Side chains at the interface of a nanobody and a DUF6894 protein

The starting design is a 119-residue nanobody, and modelling finds no convincing way for it to sit on its target, a DUF6894 domain-containing protein from Methylobacterium. Every structure here is predicted, and every verdict on binding is computed from those structures rather than measured.

Target sequence: MTVPRDSRSRYRFHCTDGHVAIIDPKGLALADPTQVRFHAVEVALHAMERVGAGLDWSDWIVDVHDAQGRRVLLLAFREIMPLARAA

Starting nanobody: EVQLVESGGGLVQPGGSLTLSCAASGFTFSDYSMAWYRQAPGKKRELVAGISSVVITVYMDSVKGRFTISRDNAKNSVYLQMNSLRAEDTAVYYCAARILRGYGFIQYWGQGTLVTVSS

Here is the predicted structure of the unmutated complex.
Amino acid sequence: MTVPRDSRSRYRFHCTDGHVAIIDPKGLALADPTQVRFHAVEVALHAMERVGAGLDWSDWIVDVHDAQGRRVLLLAFREIMPLARAA
Amino acid sequence: EVQLVESGGGLVQPGGSLTLSCAASGFTFSDYSMAWYRQAPGKKRELVAGISSVVITVYMDSVKGRFTISRDNAKNSVYLQMNSLRAEDTAVYYCAARILRGYGFIQYWGQGTLVTVSS
Repeated sequence: MTVPRDSRSRYRFHCTDGHVAIIDPKGLALADPTQVRFHAVEVALHAMERVGAGLDWSDWIVDVHDAQGRRVLLLAFREIMPLARAA
Repeated sequence: EVQLVESGGGLVQPGGSLTLSCAASGFTFSDYSMAWYRQAPGKKRELVAGISSVVITVYMDSVKGRFTISRDNAKNSVYLQMNSLRAEDTAVYYCAARILRGYGFIQYWGQGTLVTVSS
């Protein structure tokens, strides 16, 4: 079990509500699953900040694909929106 | 000028605890995601824990339940509380600040602080 995953993989972090998509044209090479989830959170925050605070993001997801085009993570914007994060 | 200054590293026995601190300046701290990475000799740098600008946290599996990341935006600081330390936690720990801009990201690194866990 020593050093079994030595290579980085490129992931694409697309955002969509099923009708409109924000495509990640470059992707990001990441070494482990913790980094993938952390980056997905950052992508969602950036989209909400950059595209517009007035839009309803409730139905949006971050749709993360690996280099083979396989989906490896779905992150719902609801999980990180102000109402979902309020304590 | 962006600065990230780590402190709190040292020598500790297995089962012991340490608190790492990282003081940030030169940017709007509350807008940034903060993270702790570590690198042991001969190994790749790995993400230990991250905390977003909205205080969502992630942890690598081997530290869950033992390590806690937190931030204090009033003090421009991020912390890593490390409990139940093991020899495998021995590494240089780096503070990092990251924010997405223009579909790229900006990332800054601290100088690192050494944590040694040994008998």

Residues are numbered sequentially along each chain, without an antibody numbering scheme. All swaps are in the binder, whose binding loops are CDR1, CDR2 and CDR3. Each variant is made from the best design so far, called the baseline, and compared with it.

1. Q: Should phenylalanine in place of Arg98, with tryptophan in place of Phe105, be considered a downgrade from the start? A: Yes, a predicted downgrade. Both swaps add aromatic bulk to CDR3, and one removes a positive charge. Neither design can be placed reliably on the target, so contacts cannot explain the loss. The start remains the baseline.

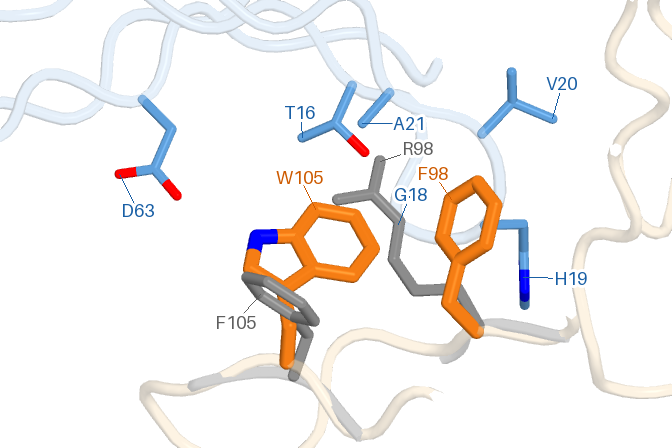
Phenylalanine at 98 and tryptophan at 105 near target His19, Val20 and Asp63, with the old binder laid onto the new pose, old side chains gray, new ones orange and target residues blue. Dashes in these pictures mark polar contacts in a single prediction; the discussion ignores those that don't recur across predictions.

2. Q: Do methionine in place of Val58 and glutamate in place of Tyr103 make a better binder? A: No, a worse one is predicted. CDR2 gains a longer, more flexible side chain, and CDR3 trades a ring for an acid. There is still no dependable pose to interpret, and both swaps are dropped.

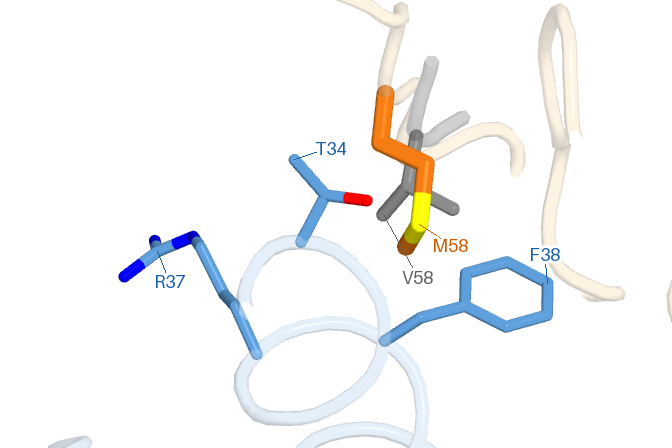
Methionine in place of Val58, with target Thr34, Arg37 and Phe38.

3. Q: Does aspartate in place of Gly104 strengthen the binder's hold? A: Yes, predicted binding is far stronger. The nanobody now takes a definite pose, with Asp104 in CDR3 forming a salt bridge to target Lys26. The opposite charges suit each other, but the gain could also come from steadying the loop by removing a flexible glycine. This variant becomes the baseline.

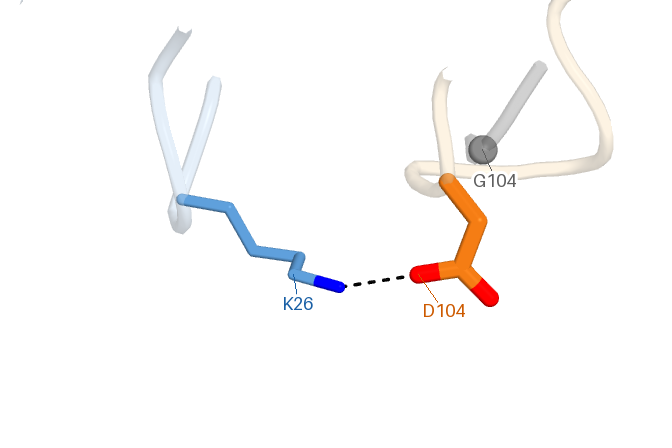
Aspartate in place of Gly104, with target Lys26.

4. Q: Are tyrosine in place of Ile51, threonine in place of Ser52, lysine in place of Arg98 and asparagine in place of Leu100 likely to harm binding? A: Yes, severe harm is predicted. In the baseline, Ile51 and Ser52 graze target Phe38, while Arg98 rests on that ring and forms a salt bridge with target Glu42. Binder Leu100 covers target His39, Val43 and His46 on the same helix. The variant has no reliable pose and is discarded, with no single swap identifiable as the cause.

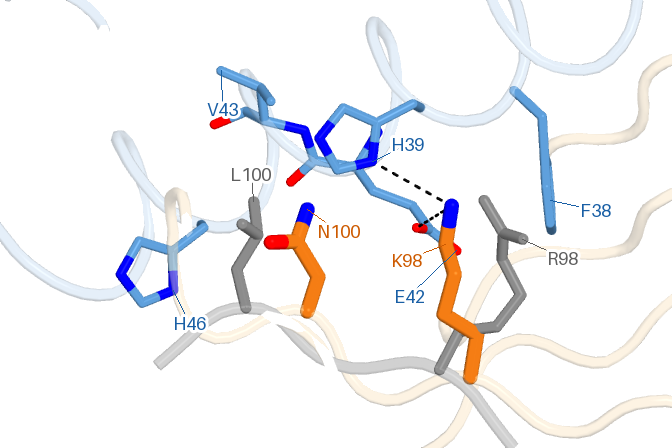
Asparagine at 100 and lysine at 98, with target Phe38, His39, Glu42, Val43 and His46.

5. Q: Should glycine in place of Ser52 count as a downgrade? A: Yes, a large one in the prediction. This CDR2 serine only brushes target Phe38 and Leu45, yet without it the binder's placement becomes uncertain. Glycine may leave a gap against the helix or loosen the loop. The baseline stands.

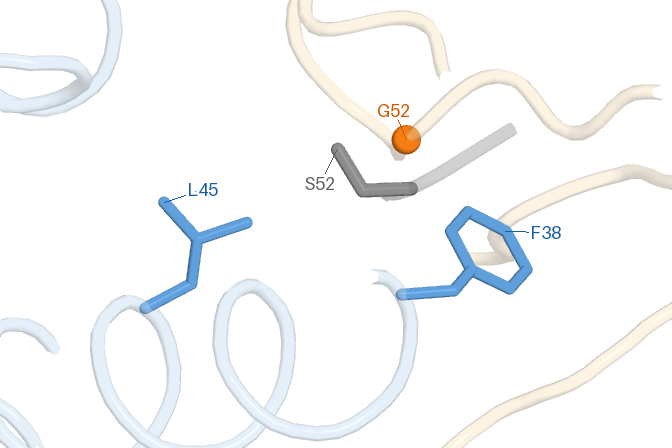
Glycine in place of Ser52, with target Phe38 and Leu45.

6. Q: Do serine in place of Tyr59, phenylalanine in place of Arg98, glutamine in place of Gly102 and isoleucine in place of Tyr103 improve the binder? A: No, it is modelled as far worse. Beforehand, Tyr59 skims target Thr34, Arg98 pairs with target Glu42, the Gly102 backbone hydrogen-bonds to target His46, and Tyr103 lies against target Pro25. Afterwards no clear pose remains. Phenylalanine's inability to pair with an acid may contribute, but the swaps cannot be separated. None is kept.

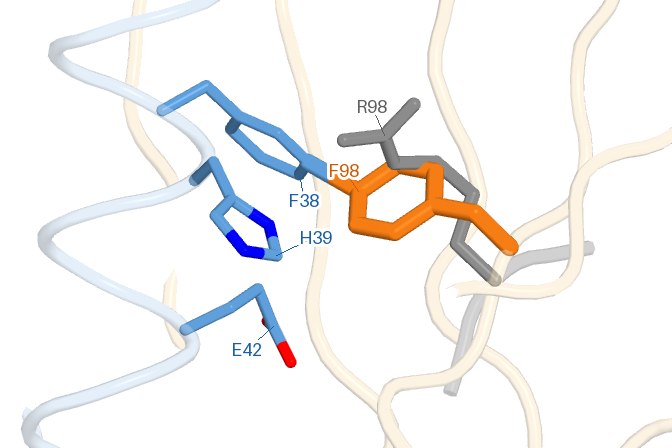
Phenylalanine in place of Arg98, with target Phe38, His39 and Glu42.

7. Q: Does valine in place of Ile51 tighten the hold on the target? A: No, computed binding gets weaker. Either side chain makes only glancing contact with target Phe38, so the contacts do not explain the result. Isoleucine stays in CDR2.

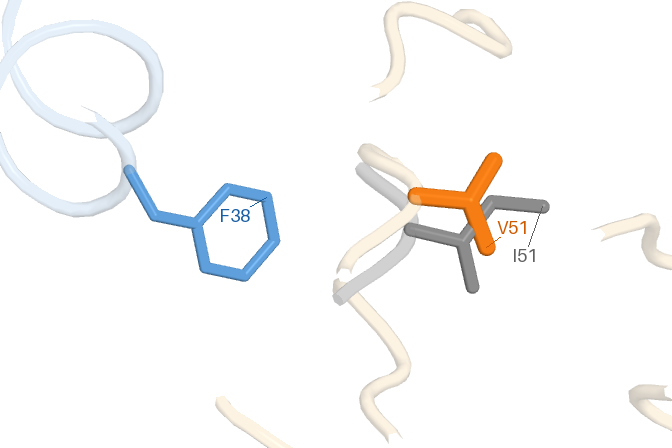
Valine in place of Ile51, with target Phe38.

8. Q: Is arginine in place of Leu100 likely to be harmful? A: Yes, it is expected to be very harmful. Leucine nestles against target His39, Val43 and His46, whereas the arginine variant cannot be positioned with confidence. This patch probably suits a compact hydrophobic group better than a long, charged one. Leucine stays.

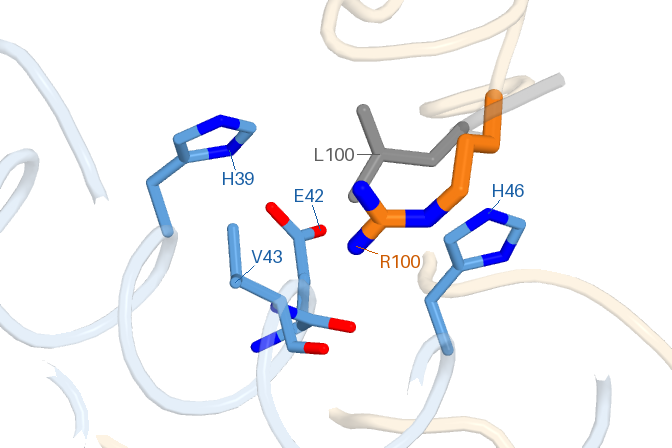
Arginine in place of Leu100, laid onto the earlier design's pose, with target His39, Glu42, Val43 and His46.

9. Q: Is threonine in place of Ser52 a step down from the baseline? A: No, it is a large predicted upgrade. Where serine just reaches target Phe38 and Leu45, threonine presses against both, suggesting that its extra methyl group fills a hydrophobic gap. Elsewhere, the binder's Leu47 gains a backbone hydrogen bond to target Asp32, its Val58 meets target Arg37, and its Met60 meets target Thr34, although its Ser33 stops packing against target Glu42. This is the new baseline.

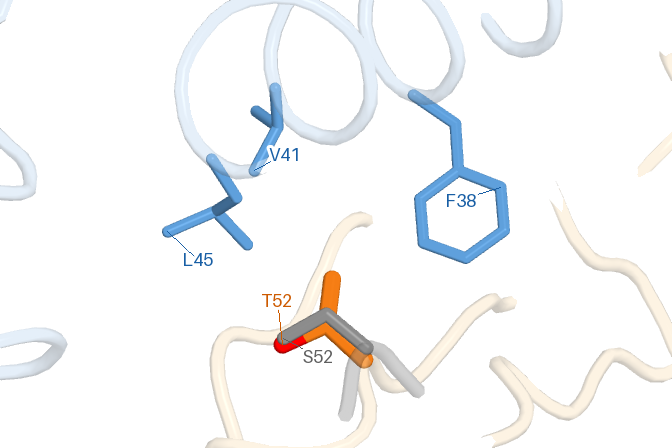
Threonine in place of Ser52, with target Phe38, Val41 and Leu45.

10. Q: Do leucine in place of Gly50 and serine in place of Arg98 give a better binder? A: No, a far worse one is predicted. Gly50 in CDR2 lightly touches target Phe38, so leucine may crowd that ring. Serine is probably too short to replace arginine's contacts with target Phe38 and Glu42. Either could explain why the pose becomes unreliable, and neither is kept.

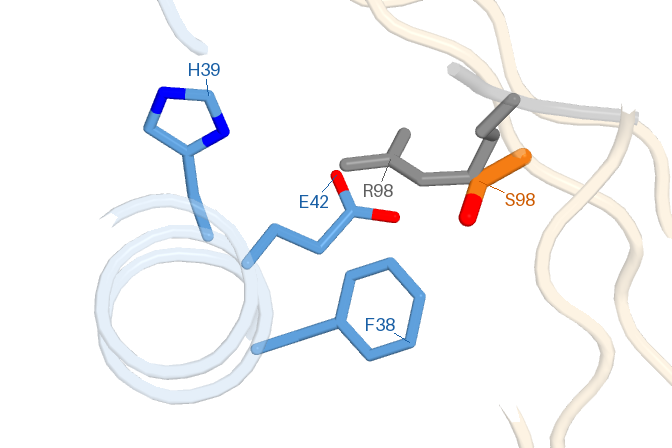
Serine in place of Arg98, with target Phe38, His39 and Glu42.

11. Q: Does asparagine in place of Gly50 strengthen binding? A: No, modelled binding is much weaker. This swap alone leaves the binder without a convincing pose. Glycine's faint contact with target Phe38 may mark a spot with little room for a side chain, whether polar or hydrophobic. The baseline is unchanged.

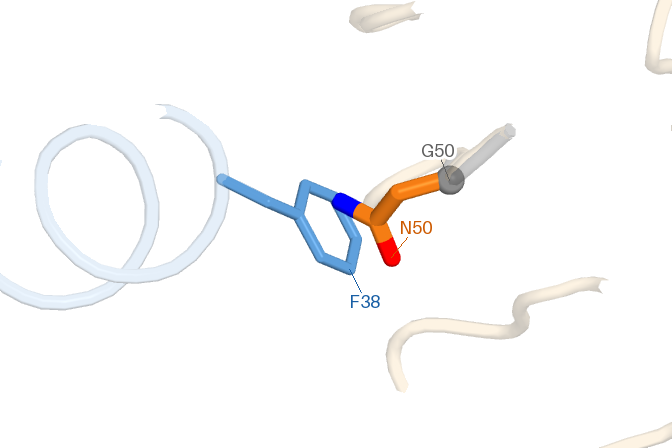
Asparagine in place of Gly50, laid onto the earlier design's pose, with target Phe38.

12. Q: Is tryptophan in place of Tyr103 likely to hurt? A: No, it is predicted to be about neutral. Tyrosine rests on Pro25 in a target loop, and the larger tryptophan also covers that loop's Ile22, Ile23 and Asp24. The broader contact brings no clear benefit, so the baseline stands.

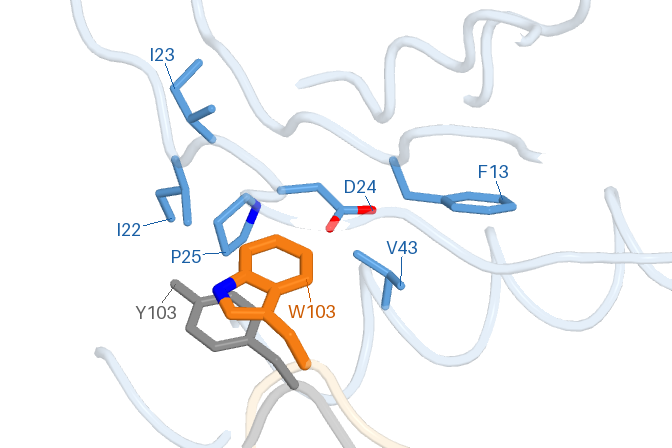
Tryptophan in place of Tyr103, with target Ile22, Ile23, Asp24 and Pro25.

13. Q: Should asparagine in place of Ser33, together with tryptophan in place of Tyr103, be considered a downgrade? A: No, a computed upgrade. In CDR1, asparagine keeps serine's contact with target Phe38 and its hydrogen bond to target Glu42, and now also packs against that glutamate. Tryptophan again spans target Ile22 to Pro25. Since tryptophan alone is neutral, the gain probably comes from asparagine's longer reach or from the pairing. Both enter the baseline.

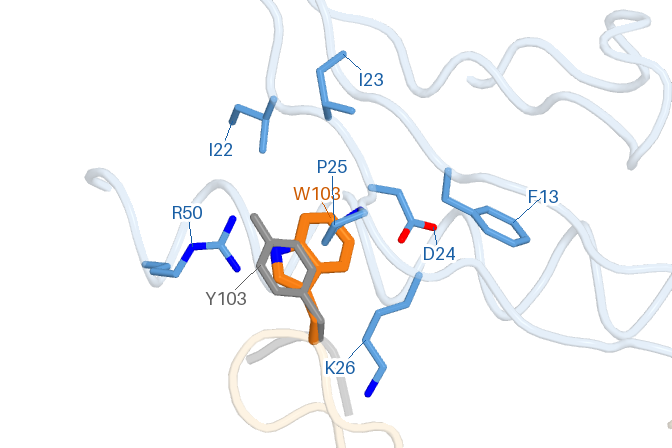
Tryptophan in place of Tyr103, with target Phe13, Ile22 to Lys26, and Arg50.

14. Q: Do threonine in place of Val54, valine in place of Ile56, histidine in place of Arg98 and arginine in place of Phe105 make a better binder? A: Yes, by prediction they do. In CDR2, Val54 packs against target Leu45 and Ala84, while threonine merely grazes the leucine. Valine at 56 keeps target Val41 and Ile80 but gives up target Leu45 and Leu83. In CDR3, histidine stays on target Phe38 and replaces the salt bridge to target Glu42 with packing and a hydrogen bond. Arg105 lies against target Leu28 and His39, just as phenylalanine does. These contacts show no obvious source for the gain, and all four swaps carry forward together.

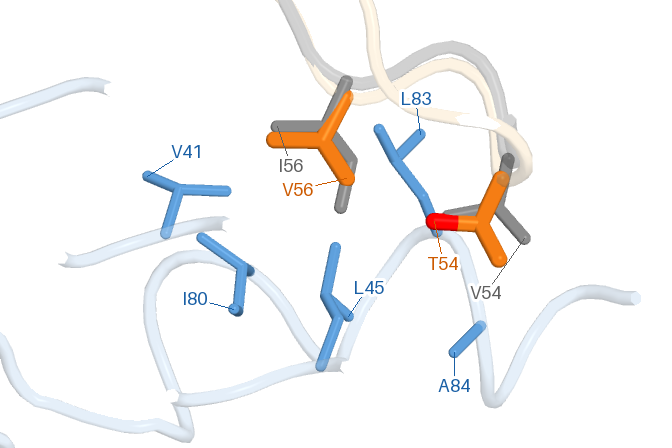
Valine at 56 and threonine at 54, with target Val41, Leu45, Ile80, Leu83 and Ala84.

15. Q: Does lysine in place of His98 strengthen the hold? A: No, predicted binding weakens. Lysine still meets target Phe38 but, despite its positive charge, loses both the packing and the hydrogen bond with target Glu42. Binder Asn33 gains contact with target Phe38, while binder Arg105 leaves target His39. A well-placed hydrogen-bond donor seems to matter more here than charge alone, and histidine stays.

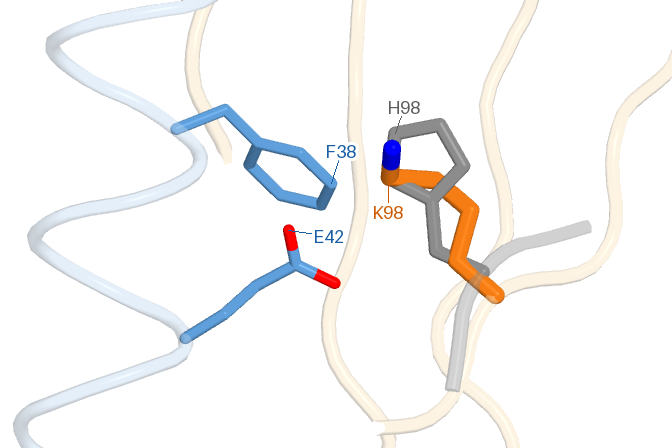
Lysine in place of His98, with target Phe38 and Glu42.

16. Q: Are tyrosine in place of Asn33, valine in place of Ile51, valine in place of Leu100 and lysine in place of Arg105 likely to do harm? A: Yes, great harm is predicted. No trustworthy pose survives. Tyrosine may be too bulky where Asn33 bonds to target Glu42, and valine too short to span target His39 to His46 as Leu100 does. The swap at 51 is already unfavorable alone, and lysine's effect beside target Leu28 and His39 is unknown. All are dropped.

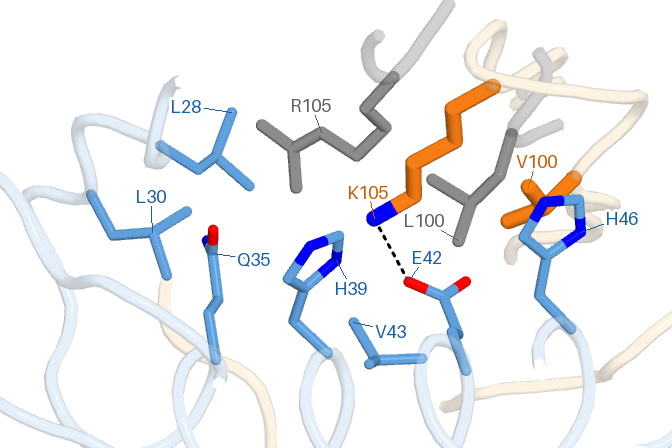
Valine at 100 and lysine at 105, with target Leu28, His39, Glu42, Val43 and His46.

17. Q: Is alanine in place of Asp104 a downgrade? A: No, it is modelled as essentially a lateral move. The salt bridge to target Lys26 disappears, and alanine makes no lasting contact of its own. The bridge looks dispensable in this baseline, which suggests that aspartate's earlier benefit may owe something to replacing glycine. Aspartate is retained.

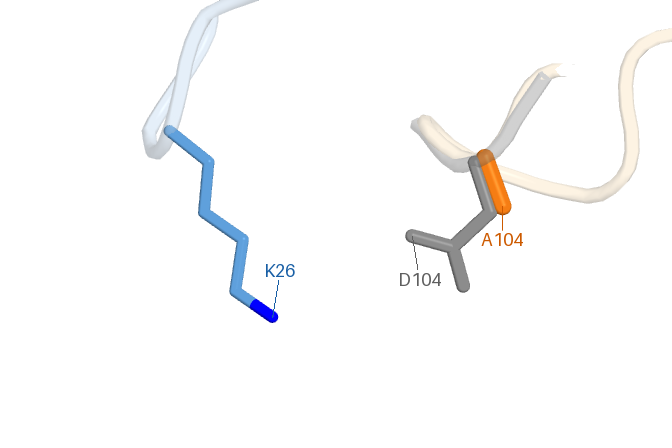
Alanine in place of Asp104, with target Lys26.

18. Q: Does glutamate in place of Asp104 improve the binder? A: No, predicted binding is about the same. The longer acid preserves the salt bridge to target Lys26, so this position appears tolerant of added length. The baseline keeps aspartate.

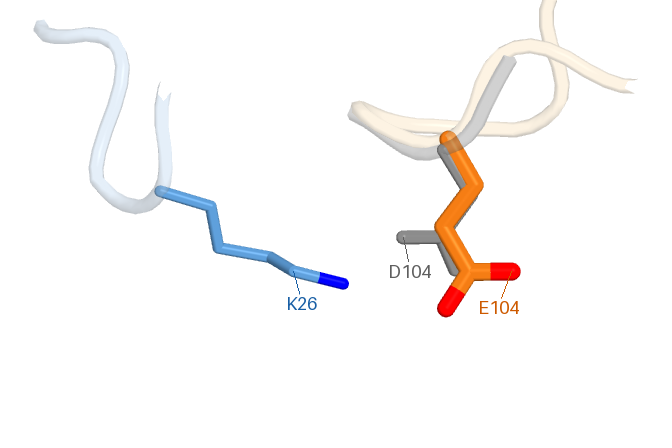
Glutamate in place of Asp104, with target Lys26.

19. Q: Do glycine in place of Asn33, glycine in place of Val55, tyrosine in place of His98 and leucine in place of Arg105 strengthen binding? A: No, computed binding is far weaker. In the baseline, Asn33 and His98 both hydrogen-bond to target Glu42, Arg105 rests on target Leu28 and His39, and Val55 has no consistent partner. The variant lacks a credible pose, perhaps because the bonds to the glutamate are disturbed together or because the glycines loosen the loops. It is set aside.

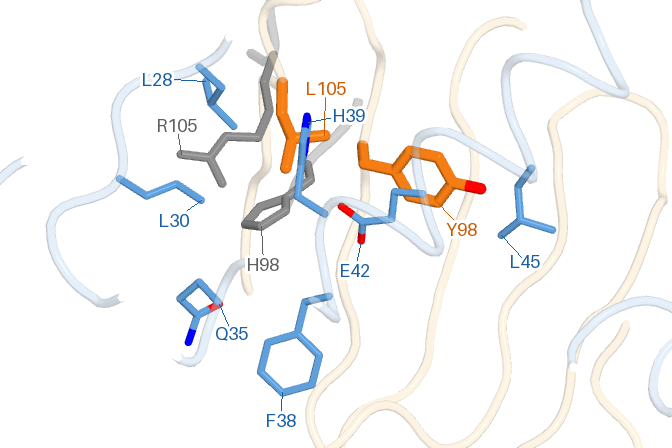
Leucine at 105 and tyrosine at 98, with target Leu28, Phe38, His39 and Glu42.

The best design overall is variant 14, which has a confidently modelled interface and is predicted to bind far better than the start. It differs from the start by carrying Asn33, Thr52, Thr54, Val56, His98, Trp103, Asp104 and Arg105.

Final nanobody: EVQLVESGGGLVQPGGSLTLSCAASGFTFSDYNMAWYRQAPGKKRELVAGITSTVVTVYMDSVKGRFTISRDNAKNSVYLQMNSLRAEDTAVYYCAAHILRGWDRIQYWGQGTLVTVSS

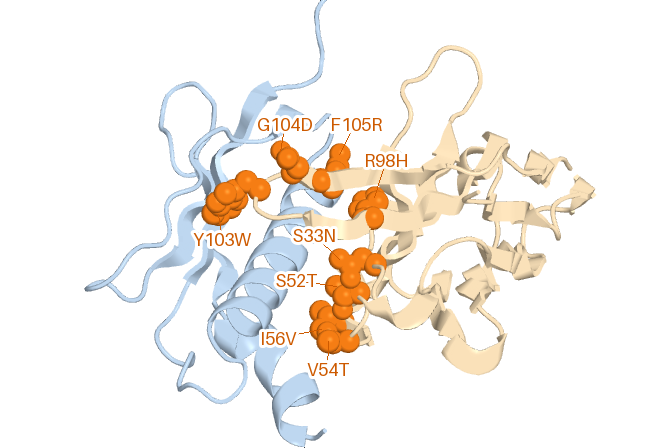
The whole final complex, with the target pale blue, the binder pale orange and side chains that differ from the start as orange spheres.

The predictions favor a binder that closely fits the target helix running from Thr34 to His46. Around target Phe38 and Leu45, they favor threonine at binder position 52, with glycine kept at 50 and isoleucine at 51. Target Glu42 appears best served by well-placed hydrogen-bond donors, here the binder's Asn33 and His98. The patch formed by target His39, Val43 and His46 suits a hydrophobic leucine at binder position 100, with the backbone of binder Gly102 bonding alongside.

Around this core, the binder's Val56 and Val58 and its framework residues Tyr37, Leu47 and Met60 add packing. An aromatic side chain at 103 covers the target loop at Pro25, and binder Arg105 lies against target Leu28 and His39. At 104, aspartate is strongly favored over glycine, though alanine and glutamate serve about as well in the final design. The predictions argue against bulk at binder position 50, shortening 51, glycine at 52, arginine at 100, and a side chain at 98 that lets go of target Glu42.